# Fitting a minibinder to the strands of a nitrite reductase

The binder covers a face of the target built mainly from strands, bordered by loops and a little helix, where nonpolar side chains lie beside charged ones. The target is a nitrite reductase from Acidobacteriota, possibly just one domain of it, and the binder is a 66-residue minibinder with three helices.

Target sequence: MQSFDTDSTGNPDSQTKTHLLGPVNMLMPGTCRRFELPNGDELAVYNVNGEYYAIDNFCPHRGAALSDGMVSGHIVECGWHGWRFDVRTGECLTVTEKIRTYSVKVDEGMILVEIESRLSE

Starting binder: NNMTEKEKDRYISEQAQRMNRAKDAGDREAYREAMERFLETYAEVSDDPEKVERARRAFERILASI

The predicted pose of the binder on its target:
């Protein structure tokens, strides 16, 4: 299967786009890297002990880049005002804010992200 | 050649974004062009030709679906 949107089912569900981010050797365990989407938005992608997580790169508070923040386990701390987010869920530990998360997979050594536009149940 | 590792990483990322835009646009020729540039630079930073070949096969599968 070369396309996730046109899998064998032909399902008329919402449009899902799969984007290539790069090879796994660009993102070592315990590190984060920013990646740009075609529309100009940026993701922060984390490798936490071999597990990959992706979130919007900009803190909802003042727009600080989360990829510049400090990471400990699954928690990233924004460098400007210390807001902390769980990269698995997008939840802020400080306030009732949430940042968008994205599904990440590895295929043949390449990091892929799935971009979905419909609401999850 | 004279590109640093940082510059090669940036170039690979740029080609990935061109591949993404080409796929979204259904543009097979643009996808192939960016794919070849991606793989050429990836081969320079990879110490394992088998990794490069596996990546090429994965990209060719995507290209066939465009």
């Amino acid at each position: 299967m070369q396309s996730f949107d046109t899998d064998s089912t032909g399902n008329p569900d919402s449009q899902t786009k799969t984007h290539l981010l790069g090879p796994v050797n660009m993102l070592m365990p315990g590190t984060c890297r920013r990646f740009e989407l075609p529309n100009g938005d940026e993701l922060a992608v984390y490798n936490v002990n071999g597990e990959y997580y992706a979130i919007d790169n900009f803190c909802p508070h003042r727009g600080a880049a989360l990829s510049d923040g400090m990471v400990s386990g699954h928690i990233v701390e924004c460098g400007w005002h210390g807001w902390r987010f769980d990269v698995r869920t997008g939840e802020c530990l400080t306030v009732t804010e949430k940042i968008r998360t994205y599904s990440v997979k590895v295929d043949e050594g390449m990091i892929l992200v799935e971009i979905e536009s419909r609401l999850s149940e | 050649n004279n590109m640093t590792e940082k510059e090669k990483d940036r170039y690979i990322s740029e080609q990935a974004q061109r591949m993404n835009r080409a796929k979204d646009a259904g543009d097979r020729e643009a996808y192939r062009e960016a794919m070849e540039r991606f793989l050429e630079t990836y081969a320079e930073v990879s110490d394992d030709p088998e990794k490069v070949e596996r990546a090429r096969r994965a990209f060719e599968r995507i290209l066939a679906s465009i």

All structures and outcomes here are computed, and no affinity has been measured.

At the outset, the binder's first helix runs across target L20 and P23, with polar contacts to H19 and R33. The second and third helices bring aromatic rings against target L20, P23 and M110, and the third also reaches E108. Each trial makes two swaps in the running best and is compared with it. Swaps carry forward only if the variant improves on that design.

## The first helix and the aromatic rings

Trial 1 combines D9->Y with N20->E, and the variant is predicted to bind far more weakly. Binder D9 had touched target M26 and formed a salt bridge with R33, while N20 lay against H19 and P38 and hydrogen-bonded to the backbone of target L20. The variant has no reliable placement. Tyrosine lacks the charge for the bridge and glutamate lacks asparagine's hydrogen-bond donor, so either could be responsible.

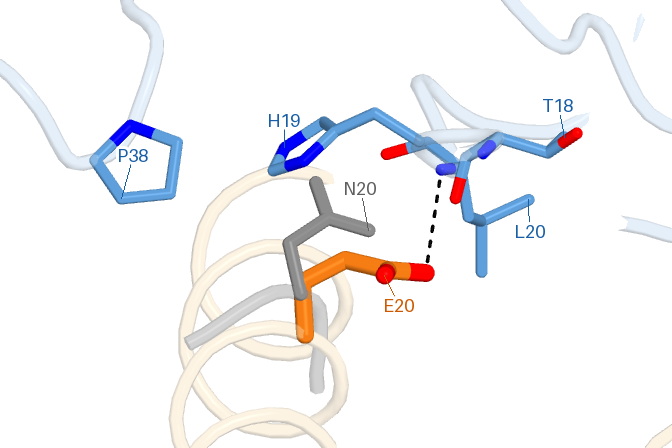
The N20->E swap beside target T18, H19, L20 and P38, with the old side chain gray, the new one orange and target residues blue. Here and below, any dashes link polar atoms that lie close in one sampled model; only those that persist from model to model count as bonds in the text.

In trial 2, F38->Y and S65->A are expected to hurt badly. Binder F38 rests on target L20, P23 and M110, whereas S65 has no steady partner. The new complex is too uncertain to read, but this nonpolar patch may offer little to a tyrosine hydroxyl.

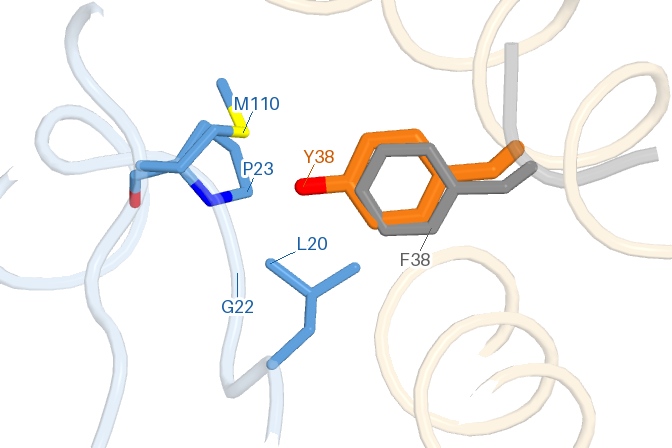
F38->Y with target L20, G22, P23 and M110.

Trial 3 makes N20->T and K23->T, with much weaker binding predicted. Binder K23 only grazes target T18, so N20 has more to lose. No dependable pose emerges; short, branched threonine may fail to reproduce the amide's fit, and it is also a poor helix former.

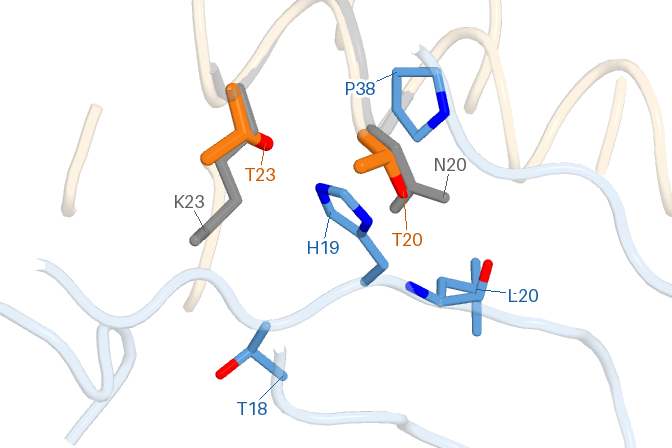
N20->T and K23->T laid onto the earlier design's pose, near target T18, H19, L20 and P38.

D9->E and F38->M, in trial 4, are expected to hurt greatly. Both look conservative, yet the binder's position becomes uncertain. Glutamate keeps the charge that faced target R33 but holds it farther out, and flexible methionine may cover target L20, P23 and M110 less well than a flat ring.

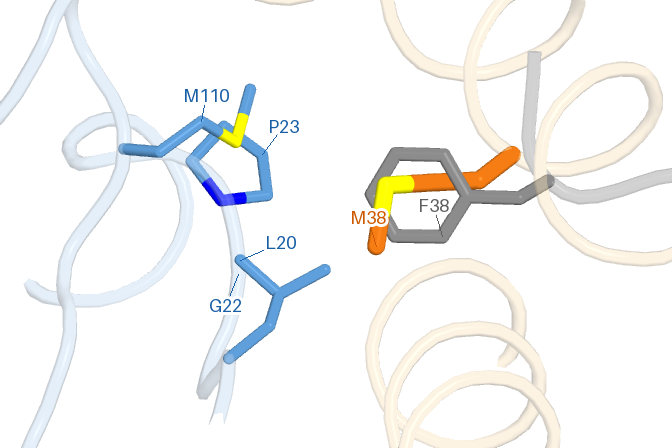
F38->M with target L20, G22, P23 and M110.

Trial 5 pairs F59->Y with S65->T and is predicted to bind far more weakly. Of the original residues, only F59 steadily touches the target, at L20 and M110. The variant cannot be placed with confidence, perhaps because a hydroxyl again enters nonpolar surroundings.

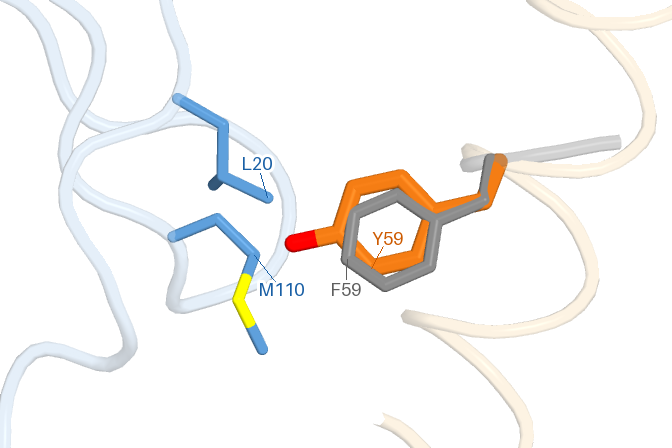
F59->Y laid onto the earlier design's pose, beside target L20 and M110.

## The rim and the third helix

For trial 6, K23->F and R54->V give a variant predicted to bind more weakly. Binder K23 had brushed target T18, and the phenylalanine finds no lasting contact. Valine still touches target E108 but cannot keep arginine's salt bridge. That loss is a plausible cause, and new contacts from binder Q17 to target L37 and P38 do not compensate.

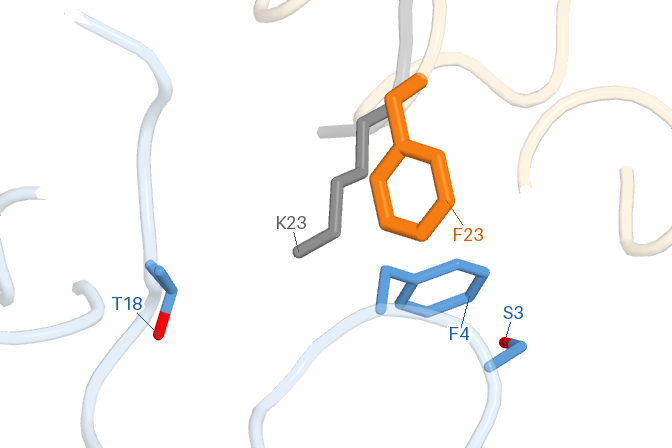
K23->F with target S3, F4 and T18.

Trial 7 tries Q17->E with F59->Y, which is expected to hurt severely. Binder Q17 lay against target E36, so glutamate would bring like charges together. Tyrosine again replaces the ring on target L20 and M110, and again no trustworthy pose results. The repetition casts suspicion on Y59 without isolating it.

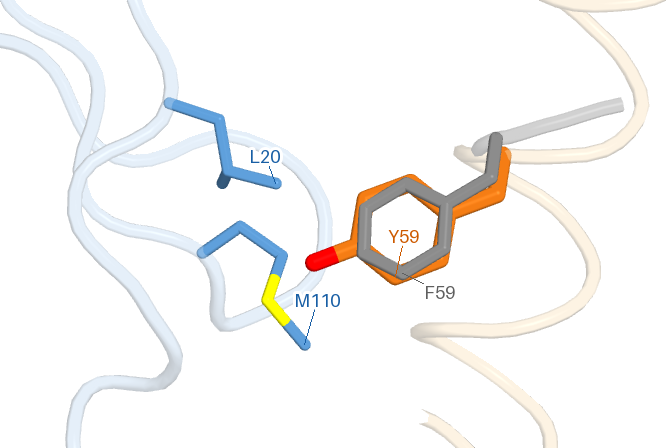
F59->Y beside target L20 and M110.

With I62->T and S65->R, trial 8 is predicted to bind more tightly. Neither position holds a steady contact with the target before or after, so the contacts do not explain the gain. Both swaps carry forward into a new running best.

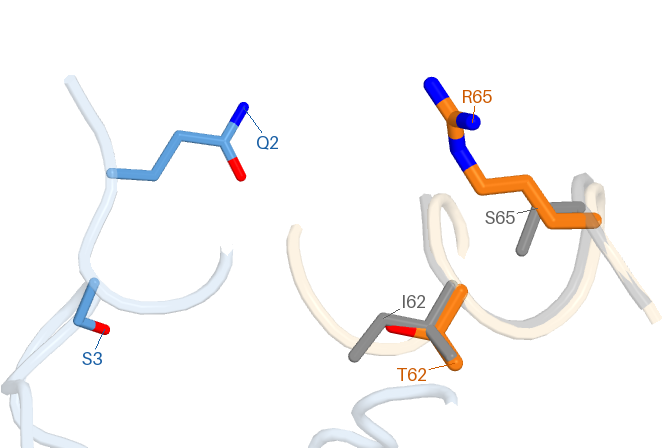
I62->T and S65->R with target Q2 and S3.

## The face toward the target's strands

Trial 9 introduces I12->L and R21->Q, and predicted binding is about unchanged. Leucine lies on target P23 as isoleucine did, and glutamine takes over arginine's contact with target P38. Preserved packing probably accounts for the tolerance. The running best stays as it is.

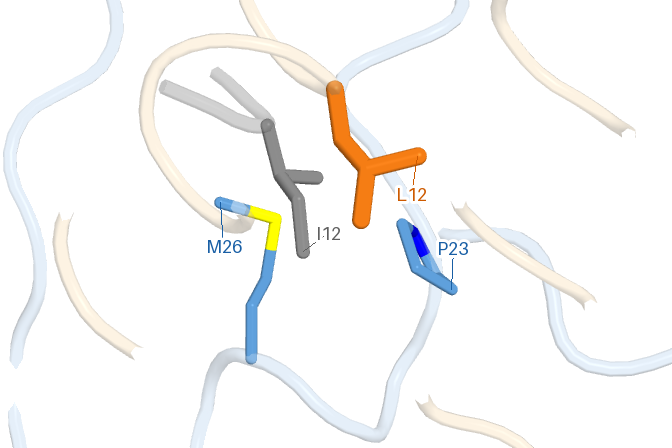
I12->L with target P23 and M26.

In trial 10, A16->E and R61->Q are expected to do great harm. Binder A16 sits directly on target L20, while R61 only skims D107 and E108. The variant has no convincing pose. A long, charged side chain may not fit where a methyl group met the target.

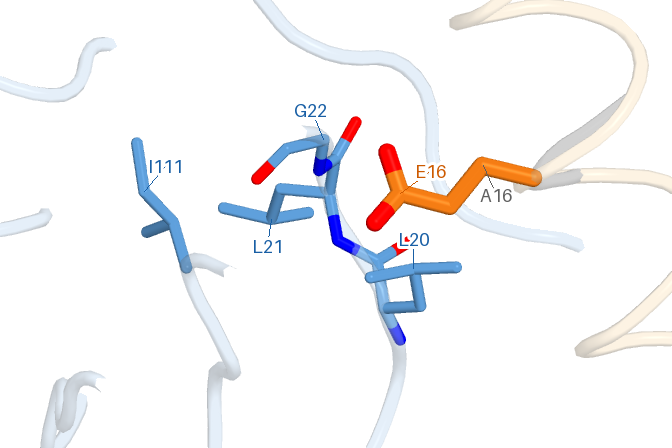
A16->E laid onto the earlier design's pose, near target L20, L21, G22 and I111.

Trial 11 uses A16->Y and D24->I, and binding is predicted to be far weaker. Isoleucine cannot supply binder D24's salt bridge to target K17 or its hydrogen bond to H19, and the pose is again unresolved. Tyrosine and glutamate share little beyond being larger than alanine, which suggests limited room over target L20.

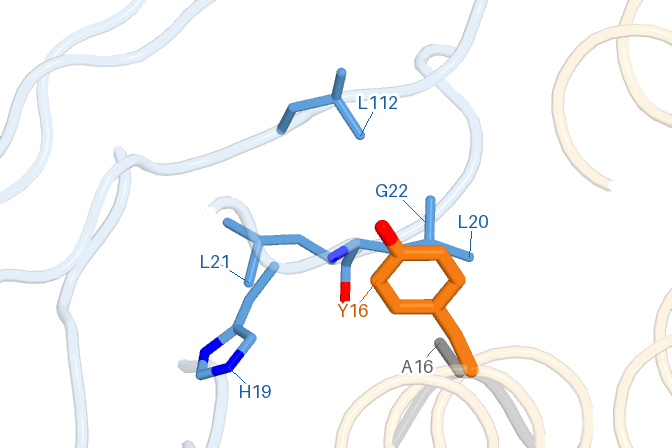
A16->Y laid onto the earlier design's pose, near target H19, L20, L21, G22 and L112.

Trial 12 brings S46->V and A58->L, and the pair is expected to help. Binder A58 touched only target E108, whereas leucine spreads across D107, E108 and M110. Valine brushes target N25, where serine had no steady contact, and binder D24 loses its packing on target K17. Wider coverage by leucine is the likelier explanation, though the swaps are not separated. Both join the running best.

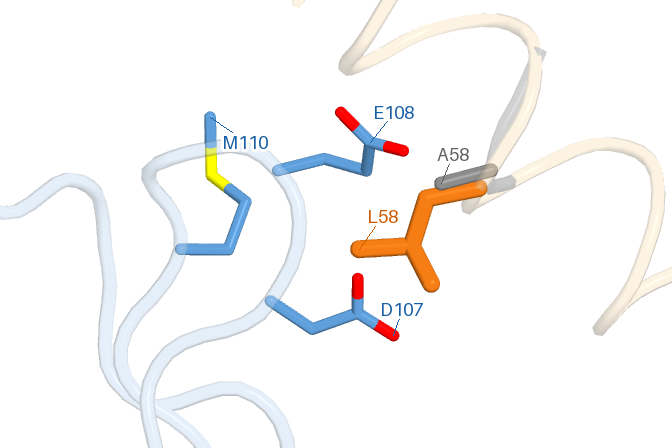
A58->L with target D107, E108 and M110.

## Around target H19 and P38

N20->Y and D24->R, in trial 13, are predicted to bind much more weakly as a pair. In the running best, binder N20 fits against target H19, L20 and P38 while bonding to the L20 backbone, and D24 hydrogen-bonds to H19. A bulky ring and a reversed charge could disturb both, but the variant's placement is too doubtful to tell.

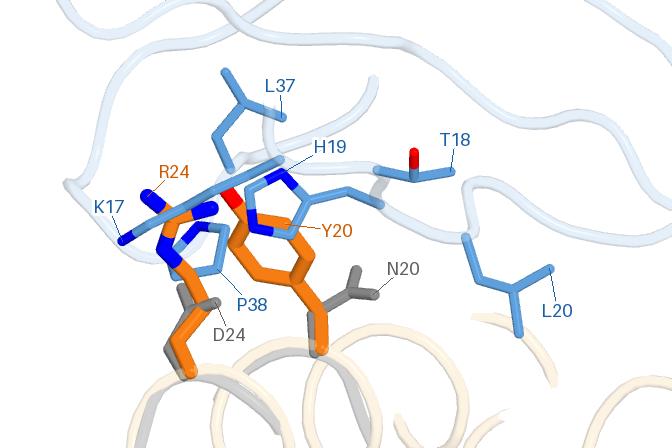
N20->Y and D24->R laid onto the earlier design's pose, near target K17, T18, H19, L20, L37 and P38.

Trial 14 combines S13->A with N20->Y and is expected to hurt badly. Binder S13 makes only glancing contact with target M26 and R33, so losing the closely fitted asparagine seems the greater disturbance. No reliable pose is available to confirm this.

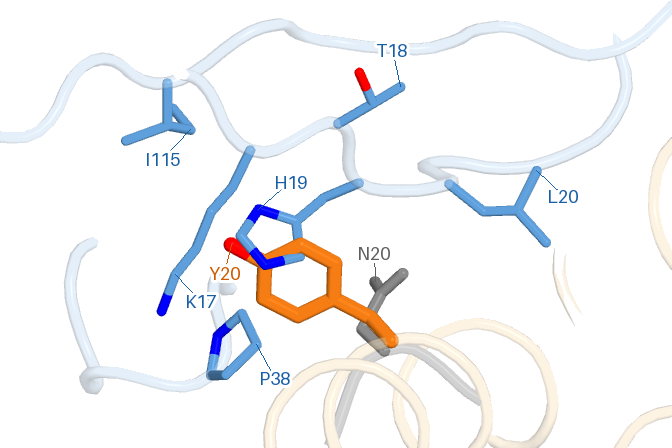
N20->Y laid onto the earlier design's pose, near target K17, T18, H19, L20, P38 and I115.

For N20->S with R54->H, trial 15, far weaker binding is predicted. Serine keeps the hydrogen bond to the target L20 backbone and the contact with H19, but no longer packs against L20 or P38. Histidine touches target E108 without a salt bridge. Binder K23 also loses a hydrogen bond it had acquired to the target T18 backbone, while Q17 gains one to the backbone of target L37. Keeping the L20 bond is apparently not enough.

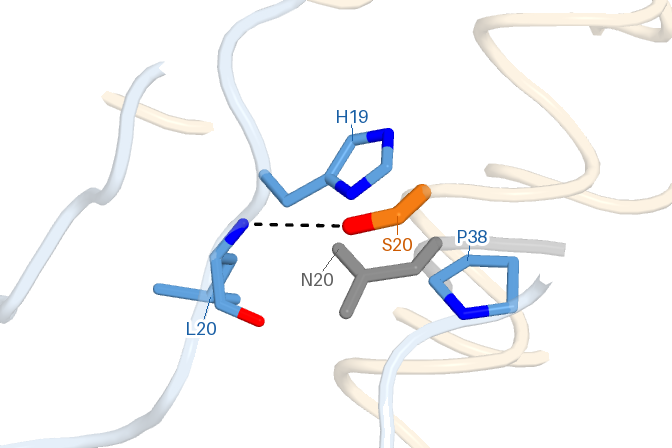
N20->S with target H19, L20 and P38.

Trial 16 makes N20->Q and K23->L, which are expected to hurt. Glutamine still meets target H19 and P38 but loses L20 and its backbone bond, probably because the amide sits one carbon farther out. Leucine gives up lysine's bond to target T18. Binder D24's bond to target H19 also goes, as does a salt bridge from binder R61 to target D107.

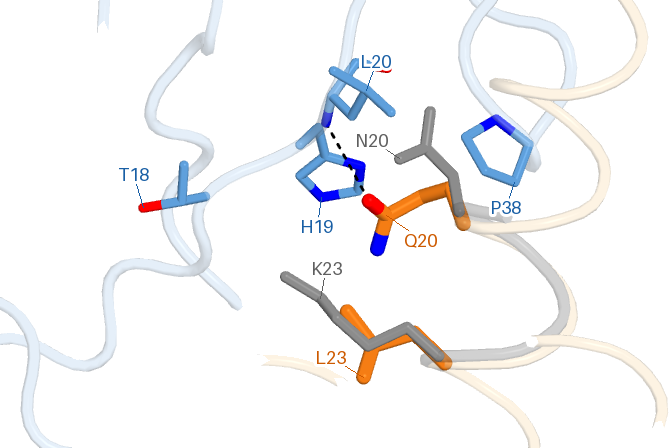
N20->Q and K23->L with target T18, H19, L20 and P38.

In trial 17, Q17->K and N20->Y yield a variant predicted to bind far more weakly. Lysine turns a faint contact with target E36 into a salt bridge and touches P38. Tyrosine lies against target T18, H19, P38 and I115 and bonds to the T16 backbone, leaving L20 behind. Meanwhile binder F38 loses target P23, D24 loses its bond to H19, and R61 loses its bridge to D107. The new contacts seem to come at the expense of the overall fit.

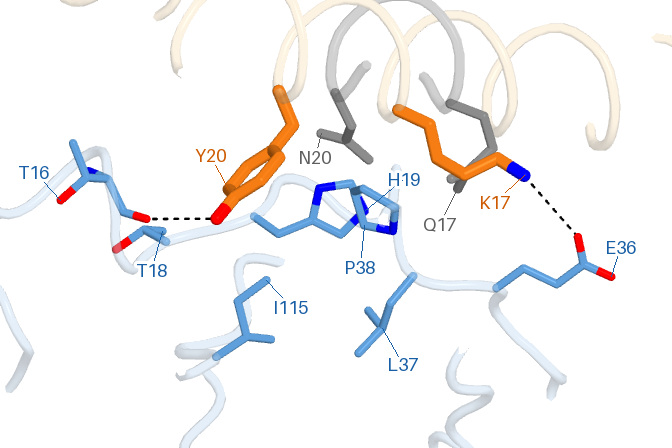
N20->Y and Q17->K with target T16, T18, H19, E36, L37, P38 and I115.

Trial 18 pairs S13->A with Q17->L, and tighter binding is predicted. Where glutamine grazed target E36, leucine settles against E36, L37 and P38. Alanine lightly touches target L21 and M26 instead of M26 and R33. Binder R21 gains a salt bridge to target E36, although the D24 bond to H19 and the R61 bridge to D107 are lost. Added nonpolar packing and the new bridge may outweigh those losses, and both swaps are kept.

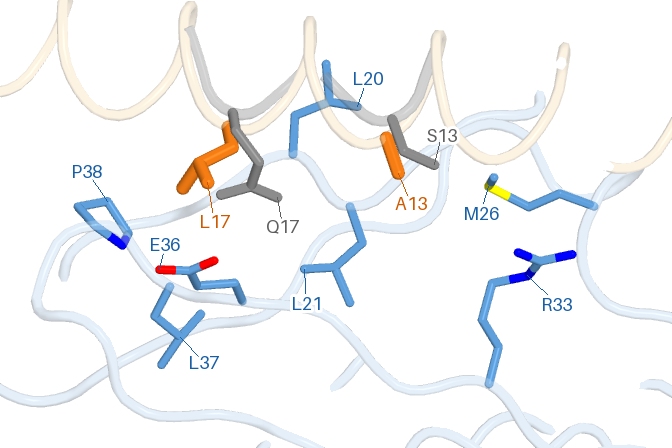
Q17->L and S13->A with target L20, L21, M26, R33, E36, L37 and P38.

## The interface as a whole

The best design comes from trial 18 and carries S13->A, Q17->L, S46->V, A58->L, I62->T and S65->R. It is predicted to bind far more tightly than the start, with a confidently modelled interface.

Final binder: NNMTEKEKDRYIAEQALRMNRAKDAGDREAYREAMERFLETYAEVVDDPEKVERARRLFERTLARI

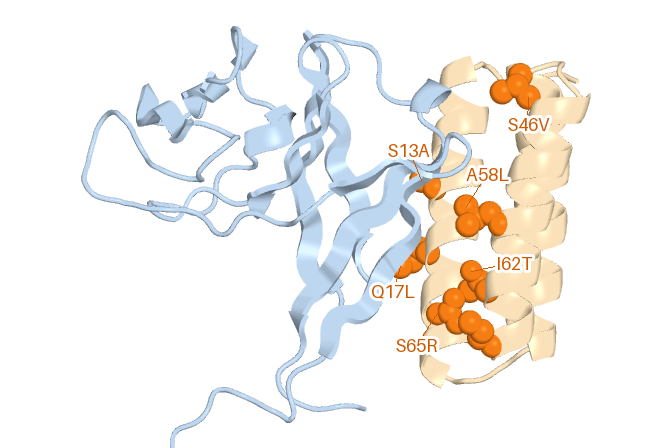
The final complex, with the target pale blue, the binder pale orange and side chains that differ from the start as orange spheres.

Because swaps come in pairs, preferences at single positions remain inferences. The predictions favor a nonpolar center over target L20, P23 and M110, covered by binder F38, F59, Y42, M19 and a small A16, with isoleucine or leucine at position 12. They favor asparagine at binder position 20, where it both packs against target H19, L20 and P38 and bonds to the L20 backbone; every variant replacing it is predicted to bind more weakly.

At the rim, the favored design has leucines at binder positions 17 and 58, salt bridges from binder D9, R21 and R54 to target R33, E36 and E108 respectively, and a hydrogen bond from binder K23 to the target T18 backbone. The predictions argue against enlarging binder A16, adding hydroxyls to the central phenylalanines, placing an acid opposite target E36, or giving up the bridges to R33 and E108.